Reshaping a minibinder against a Bacillales RNA-binding protein

How does a binder cover a surface where acidic side chains lie among aromatic rings and aliphatic patches? Burying nonpolar surface is generally favorable, but taking water away from a carboxylate is costly unless another partner replaces it. This is the problem posed by a site on an RNA-binding protein from Bacillales, approached here with a 69-residue minibinder. Every structure and binding outcome below comes from computation, not experiment.

The target sequence, which may be one domain of the protein: MTVSTSLFWQSYIRENNMPEIAVPEAWQFGDGTKAMGDELSALVVAGRKTATCSAYELYALEGERLPVVGQFDIVLNGDDEPVAIIETTKVEVKKMSDVTPEFSYAEGEGDLTHGYWYRVHEQFFTILLHHYNRPFSADILLICQYFKVVKIA

The starting binder: SVDIFDALEPAIRILREKYPNEEVERLAREFEASKDSARKLRELAREIMAKYKDDQEVLRELFKVLRRF

Predicted starting complex, target first:
Amino acid sequence: MTVSTSLFWQSYIRENNMPEIAVPEAWQFGDGTKAMGDELSALVVAGRKTATCSAYELYALEGERLPVVGQFDIVLNGDDEPVAIIETTKVEVKKMSDVTPEFSYAEGEGDLTHGYWYRVHEQFFTILLHHYNRPFSADILLICQYFKVVKIA
Amino acid sequence: SVDIFDALEPAIRILREKYPNEEVERLAREFEASKDSARKLRELAREIMAKYKDDQEVLRELFKVLRRF
Repeated sequence: MTVSTSLFWQSYIRENNMPEIAVPEAWQFGDGTKAMGDELSALVVAGRKTATCSAYELYALEGERLPVVGQFDIVLNGDDEPVAIIETTKVEVKKMSDVTPEFSYAEGEGDLTHGYWYRVHEQFFTILLHHYNRPFSADILLICQYFKVVKIA
Repeated sequence: SVDIFDALEPAIRILREKYPNEEVERLAREFEASKDSARKLRELAREIMAKYKDDQEVLRELFKVLRRF
């Protein structure tokens, strides 16, 4: 956690007269490249990306707690600079094959179609799961999160 | 979840164990020199991912920062 990320969170707390709660996790969307981290975080800041998903089985493999409604997260750009705070408003567990066009649209990526969403997420999850010795399939479970932006840097 | 510093530390340890050479020692020195800069740590991680793209063990540690698209 960088000092600038912690200060960004503290600013939000003060502006909203919130009780002191622990700094939320801060992370980048995407595949680890600067270009994608910048692109996806810009979509969040613009209000176009209001949803994200992750592979359900990785939470158990890493011993991480599942996302919950009301949690905050700090969105970083491709240089690990904080650009937004988001609040999770809905969480669903779905098979990748059951993801709807409405959710694909909410992810805000590419041409906003389910076809584009499926191609890029298949590629992402195939590479990611391979490093855990797990196969991709259309039956993998996803944690689907909707969120709203509560602060922009 | 795992931040970039927490992903790089074990990746560097694995590299030093598997590839005890001067290039890896240079990467380790760069890691120590870059600890206070998230940007520099990200650049180092990207260099390691490119140079060791076929080492699943090293990449698995770096990929722990990835969860969401």

The binder meets the target mainly through helix 3, helix 4 and a C-terminal tail. Substitutions are always in the binder, and each trial is built on and compared with the running best, initially the starting design.

Trial 1 combines p.Phe63Val and p.Phe69Asn. Phe63, on helix 4, rests against target Ile127, Leu128 and His131, while the terminal Phe69 occupies a pocket lined by target Met36, Leu40, Glu109, Val120, His121 and Phe124. Computed binding goes down sharply. The model cannot place this variant reliably, perhaps because so much buried aromatic surface disappears at once.

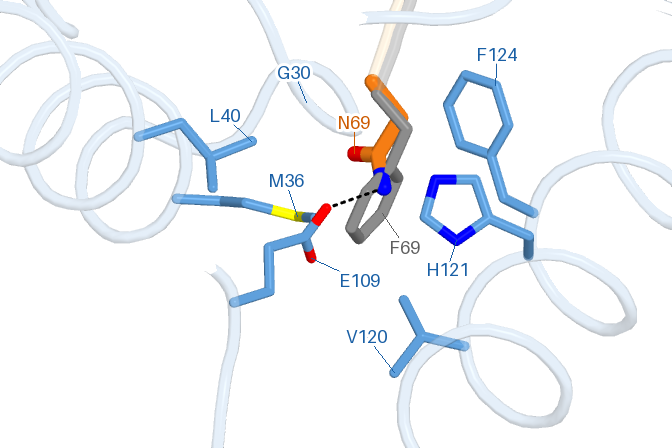
Binder p.Phe69Asn near target Met36, Glu109 and Phe124, with the old side chain gray, the new one orange and target residues blue. Each close-up shows one of several predicted models, with close polar atoms joined by dashes; the text counts only contacts that most of the models share.

Trial 2 makes p.Arg67Pro in the tail, where the arginine touches target Leu58 and forms a salt bridge with target Glu64. The substitution is predicted to be strongly deleterious. No dependable bound arrangement emerges. Proline removes the charge and restricts the backbone, which may keep the tail from fitting.

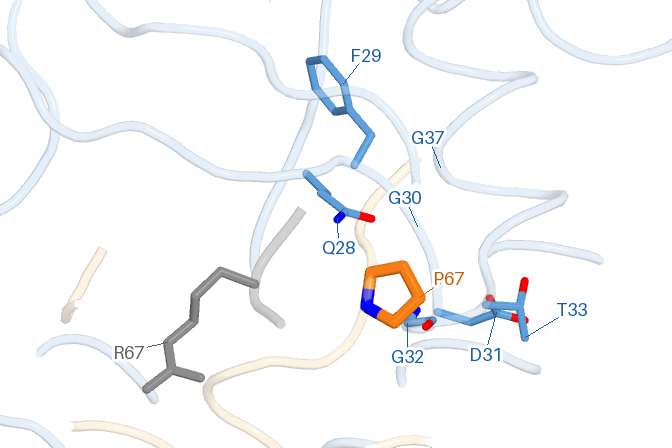
Binder p.Arg67Pro, overlaid on the earlier design's pose, near target Phe29, Gly30 and Asp31.

Trial 3 alters helix 3 with p.Arg39Lys and p.Arg46Ser. Arg39 pairs with target Asp79 and Glu81; Arg46 lies against target Lys34 and hydrogen-bonds to the target backbone at Gly32 and Gly78. By the model, the variant is less likely to bind. Its placement is uncertain, but serine is probably too short to span those backbone groups.

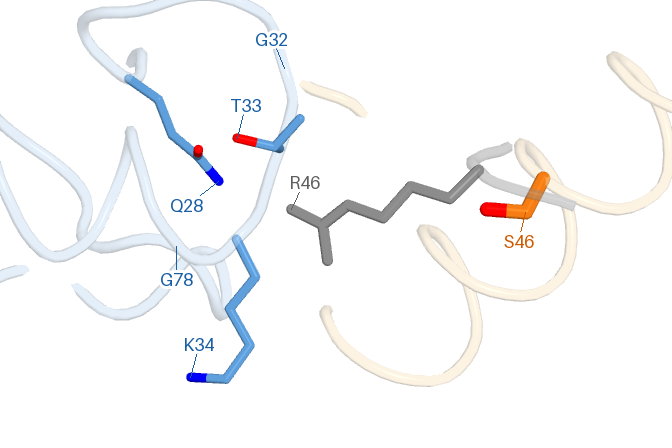
Binder p.Arg46Ser with target Gly32, Lys34 and Gly78.

Trial 4 pairs p.Leu59Met with p.Phe69Arg. Leu59, on helix 4, leans on target His131, and Phe69 sits in the pocket. Computed binding goes up, and this becomes the running best. Met59 keeps the histidine contact, while Arg69 retains most pocket contacts and adds a salt bridge to target Glu109. Binder Arg68 also gains a hydrogen bond to target Tyr59. Arginine plausibly suits both the greasy walls and the acid, though neither substitution is tested alone.

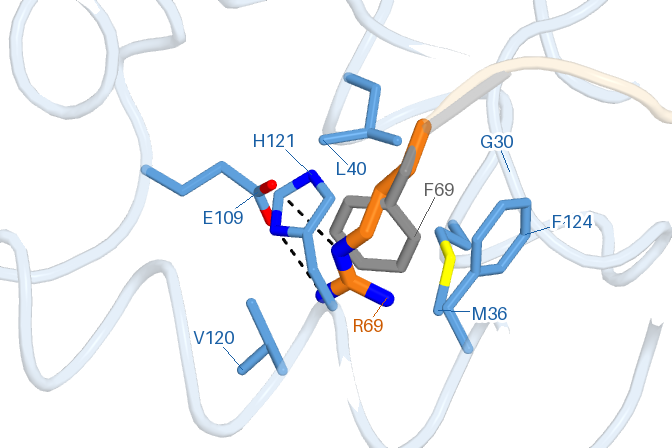
Binder p.Phe69Arg among target Met36, Glu109, His121 and Phe124.

Trial 5 introduces p.Ser1Gly and p.Gln56Arg. The N-terminal Ser1 now only grazes target Glu25. Gln56, on helix 4, touches target His131 and hydrogen-bonds to target Asn133 and the His130 backbone. The pair is predicted to be deleterious. Arg56 still bonds to target His130 and Asn133 but leaves His131, and binder Leu66 loses target Leu128, so poorer packing may be responsible.

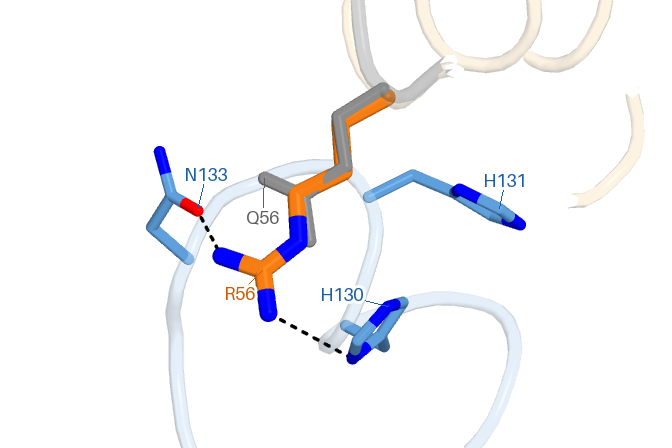
Binder p.Gln56Arg beside target His130, His131 and Asn133.

Trial 6 tries p.Ala38Val and p.Gln56Asn, changing the same glutamine and a helix 3 alanine that just reaches target Thr2 and Asp80. Computed binding goes down. Val38 makes fuller contact with both neighbors, whereas Asn56 engages only target His131. The shorter reach may cost more than the valine supplies.

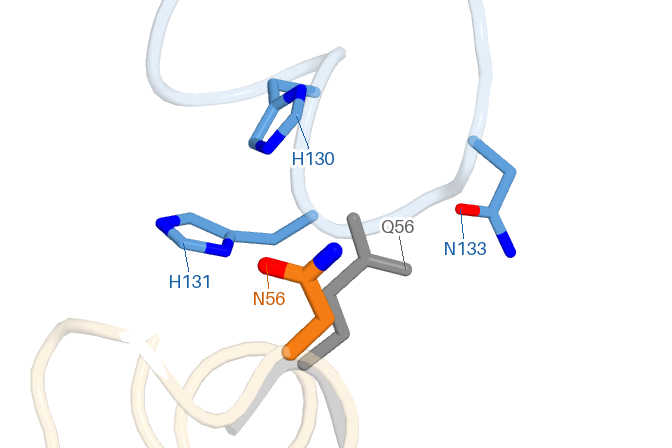
Binder p.Gln56Asn beside target His130, His131 and Asn133.

In trial 7, p.Ser1Arg and p.Arg46Tyr replace the serine near target Glu25 and the arginine linking target Gly32 and Gly78. The model finds the variant much less likely to bind. It yields no trustworthy complex; one possible reason is that tyrosine cannot reproduce arginine's spread of hydrogen-bond donors.

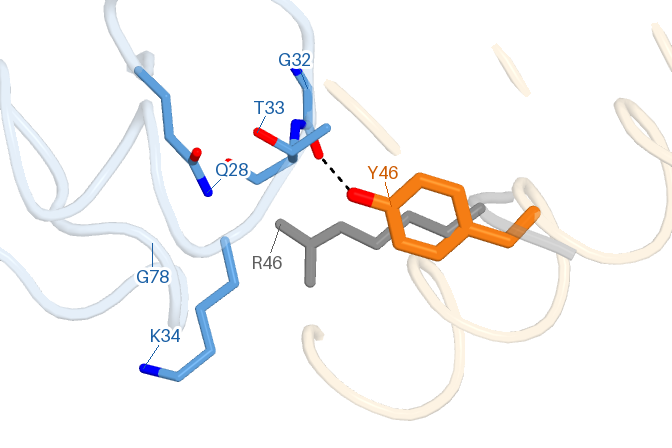
Binder p.Arg46Tyr with target Gly32, Lys34 and Gly78.

Trial 8 applies p.Arg46His and p.Phe63Ala to that same arginine and to the ring covering target Ile127, Leu128 and His131. Computed binding falls steeply. His46 keeps the bond to target Gly32 but not Gly78, and Ala63 touches only target His131 and Tyr132. The broken backbone link is a plausible cause, although the alanine's share cannot be separated.

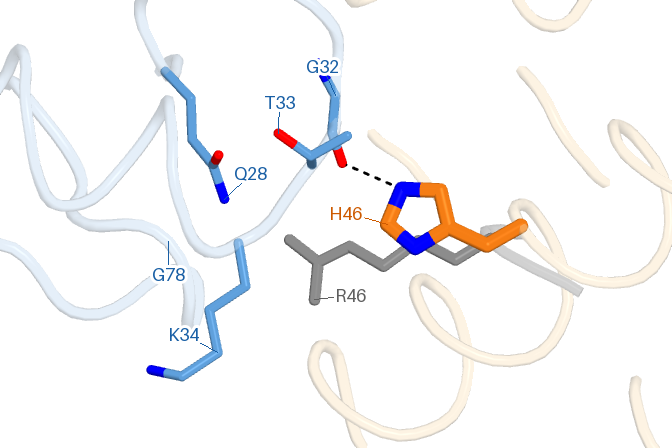
Binder p.Arg46His with target Gly32, Thr33 and Gly78.

Trial 9 brings p.Ala38Leu and p.Arg60Leu. Ala38 skims target Thr2 and Asp80, and Arg60, on helix 4, rests on target Tyr132. Together they are predicted to be deleterious. Leu38 meets target Thr2 and Leu60 meets target His131 and Tyr132, but binder Lys64 loses its salt bridge to target Glu62. Nonpolar contact seems a poor exchange for charge near this acid.

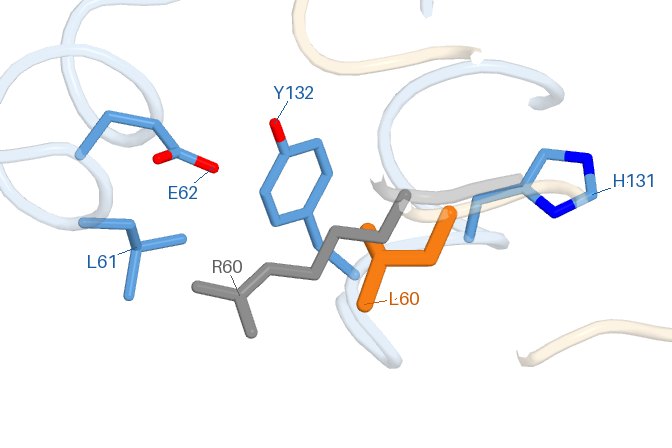
Binder p.Arg60Leu near target Glu62, His131 and Tyr132.

Trial 10 changes the tail with p.Arg68Tyr and p.Arg69Leu. Arg68 lies against target Trp27 and Phe29 and bonds to target Tyr59 and Gly30; Arg69 pairs with target Glu109. The result is less likely to bind, by the model. Tyr68 preserves its predecessor's contacts and adds others, but Leu69 cannot form the salt bridge, and binder Lys64 parts from target Glu62. Lost charge pairing may outweigh the added packing.

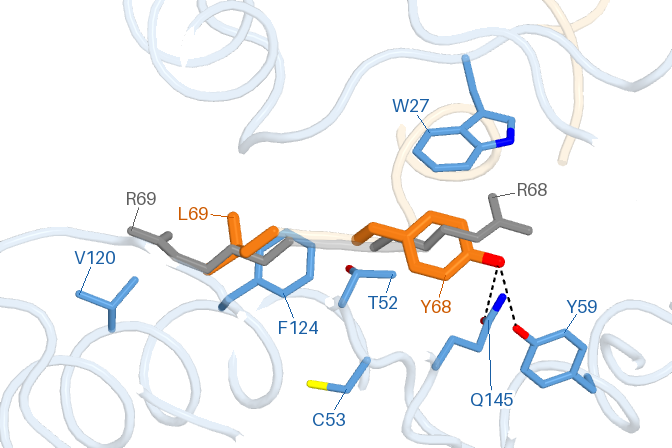
Binder p.Arg68Tyr and p.Arg69Leu among target Trp27, Thr52, Tyr59 and Phe124.

Trial 11 combines p.Arg60Phe and p.Arg67Tyr. Arg60 contacts target Tyr132, while Arg67 touches target Leu58 and Tyr59 and pairs with target Glu64. Computed binding goes down by a large margin. With no reliable placement of the binder, contacts cannot explain the drop.

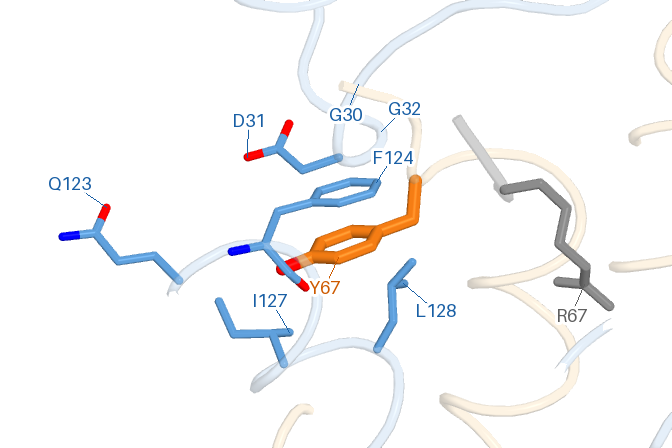
Binder p.Arg67Tyr, overlaid on the earlier design's pose, near target Asp31, Phe124 and Leu128.

Trial 12 tests p.Arg67Tyr alone, again removing the partner of target Glu64. It is predicted to be roughly neutral, and the running best stays. Tyr67 finds another patch, on target Asp31, Phe124, Ile127 and Leu128, and bonds to the Phe124 backbone, apparently offsetting its losses. This suggests that the previous drop involves p.Arg60Phe, by itself or in combination.

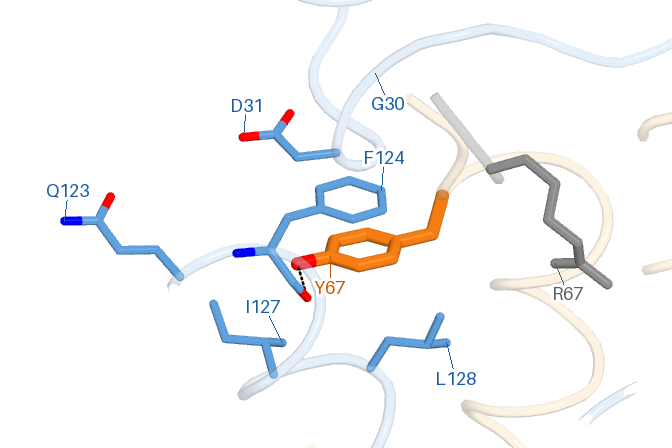
Binder p.Arg67Tyr, with the old binder overlaid on the new pose, near target Asp31, Phe124 and Ile127.

Trial 13 makes p.Ala38Arg and p.Phe63Ser, replacing the alanine beside target Thr2 and Asp80 and the ring on target Ile127, Leu128 and His131. By the model, this design is more likely to bind, and both substitutions carry forward. Arg38 settles against target Thr2 and Asp80, while Ser63 keeps only target His131. A positive charge near the aspartate may help. Credit cannot be divided, but the ring is evidently dispensable in this setting.

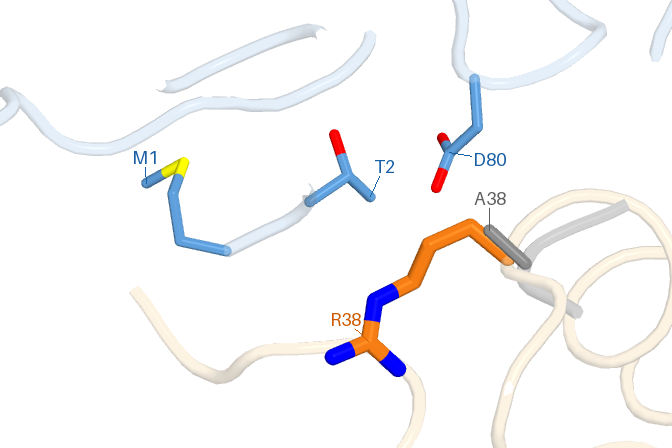
Binder p.Ala38Arg beside target Met1, Thr2 and Asp80.

Trial 14 is p.Gln56Leu, at a glutamine whose contact is now a hydrogen bond to the backbone of target His130. The substitution is predicted to be beneficial and joins the running best. Leu56 lies against target His130 and His131, and binder Ser63 now hydrogen-bonds to the latter. Histidine rings offer flat faces as well as polar edges, and covering them seems worth more than the lost bond.

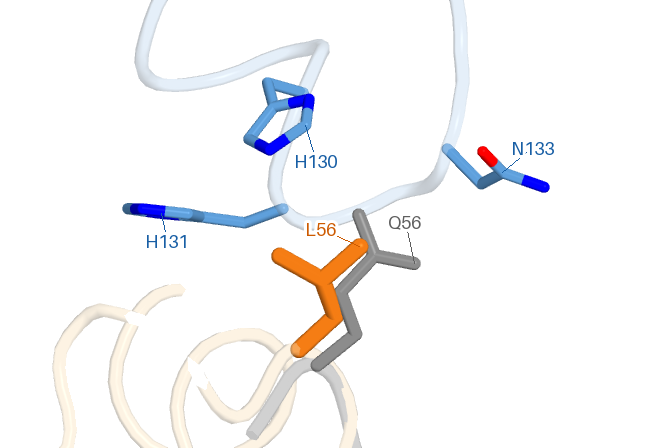
Binder p.Gln56Leu beside target His130, His131 and Asn133.

Trial 15 makes p.Arg68Ile, where the arginine contacts target Trp27, Phe29 and Thr52 and bonds to target Tyr59 and Gly30. Computed binding drops a long way. Ile68 keeps the packing partners and the backbone bond to Gly30 but loses the Tyr59 bond, and neighboring tail contacts shift. A short, branched side chain probably lacks the reach and polar tip that organize this stretch.

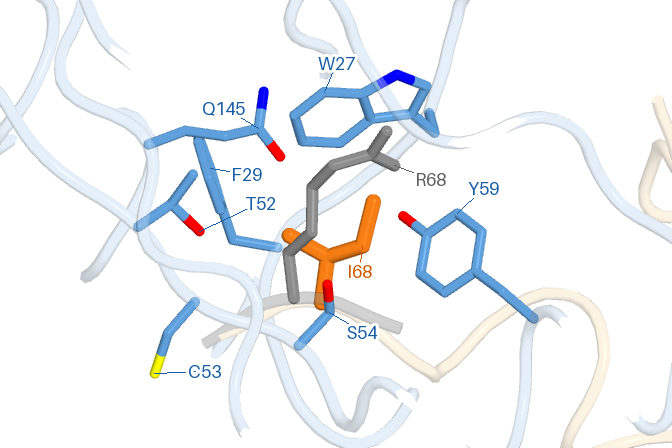
Binder p.Arg68Ile among target Trp27, Phe29, Thr52 and Tyr59.

Trial 16 joins p.Arg60Gly with p.Ser63Glu. Arg60 by now pairs with target Glu62 besides touching target Tyr132, and Ser63 bonds to target His131. The combination is predicted to be strongly deleterious. Glu63 keeps that bond and reaches target Leu128, but Gly60 makes almost no contact. Likely costs include the missing salt bridge, a less stable helix and negative charge facing an acidic target.

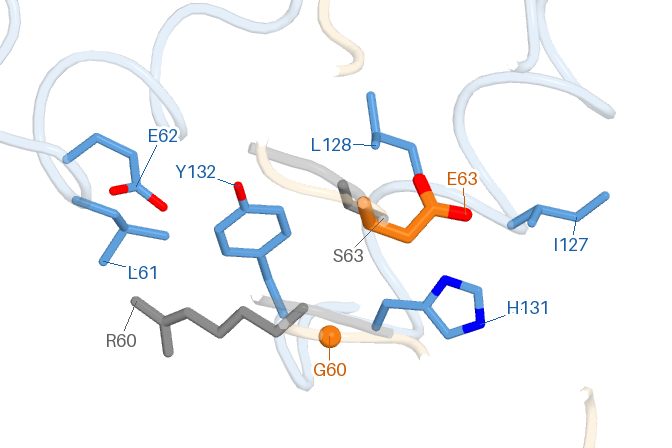
Binder p.Arg60Gly and p.Ser63Glu near target Glu62, Leu128, His131 and Tyr132.

Trial 17 introduces p.Arg42His and p.Arg67Leu. Arg42, on helix 3, touches target Gln28 and pairs with target Asp80; Arg67 pairs with target Glu64. Computed binding goes down. His42 hydrogen-bonds to Asp80, and Leu67 sits against target Leu58, Tyr59 and Glu64. Both acids remain in contact but lose these salt bridges, which may explain the decline.

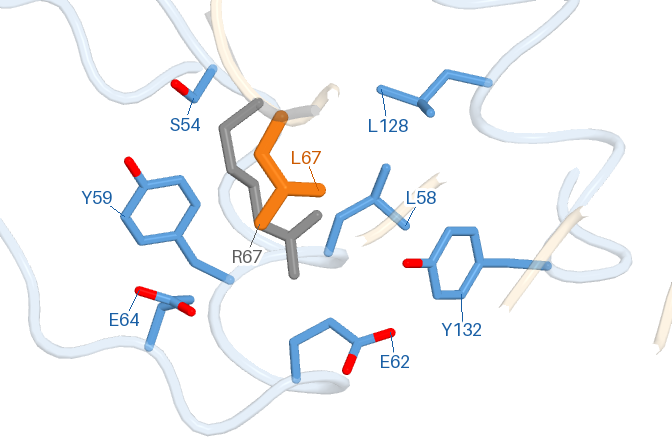
Binder p.Arg67Leu near target Ser54, Leu58, Tyr59 and Glu64.

Trial 18 combines p.Met59Tyr and p.Arg69Val, at the methionine on target His131 and the pocket arginine paired with target Glu109. The variant is far less likely to bind, by the model. Tyr59 stays on the histidine, although binder Ser63 loses its bond there. Val69 holds the backbone hydrogen bonds but no longer reaches target Met36, Glu109 or Val120, suggesting an underfilled pocket.

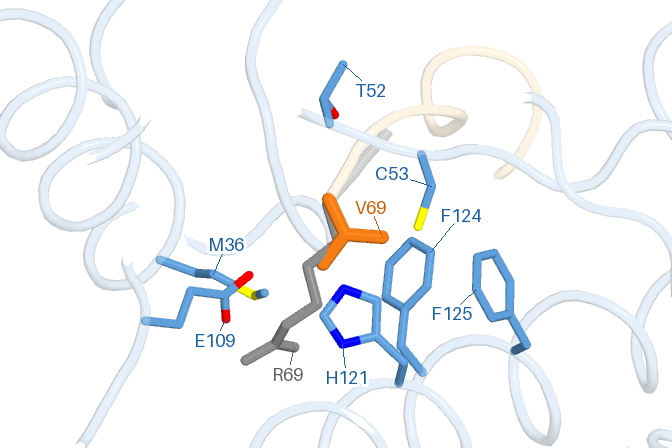
Binder p.Arg69Val among target Met36, Glu109, His121 and Phe124.

The overall best is the design from trial 14, carrying p.Ala38Arg, p.Gln56Leu, p.Leu59Met, p.Phe63Ser and p.Phe69Arg. Its interface is modelled with confidence, and its computed binding is far above that of the start.

Its sequence: SVDIFDALEPAIRILREKYPNEEVERLAREFEASKDSRRKLRELAREIMAKYKDDLEVMRELSKVLRRR

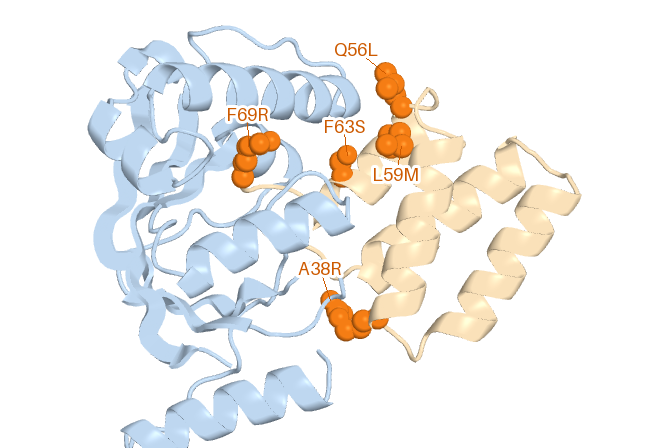
The final complex, with the target pale blue, the binder pale orange and side chains that differ from the start as orange spheres.

The predictions favor a binder that meets this target's acids with long, positive side chains able to pack along the way. In the tail, binder Arg69 fills the pocket and pairs with target Glu109, while its backbone bonds to target Lys49, Thr52 and Cys53. Binder Arg68 lies across the target's aromatics and reaches target Tyr59. Position 67 accepts arginine or, through different contacts, tyrosine.

On helix 3, the model favors arginines at 38 and 42 around target Asp80, and at 46 to link the target backbone at Gly32 and Gly78. On helix 4, it favors Arg60 and Lys64 facing target Glu62, with nonpolar Leu56 and Met59 and a small, polar Ser63 around target His131.

The predictions argue against proline at 67, isoleucine at 68, short side chains at 69, and giving up arginine at 46 or 60. Only positions 56, 67 and 68 are tested by single substitutions, so the other preferences are inferred from paired changes or modelled contacts.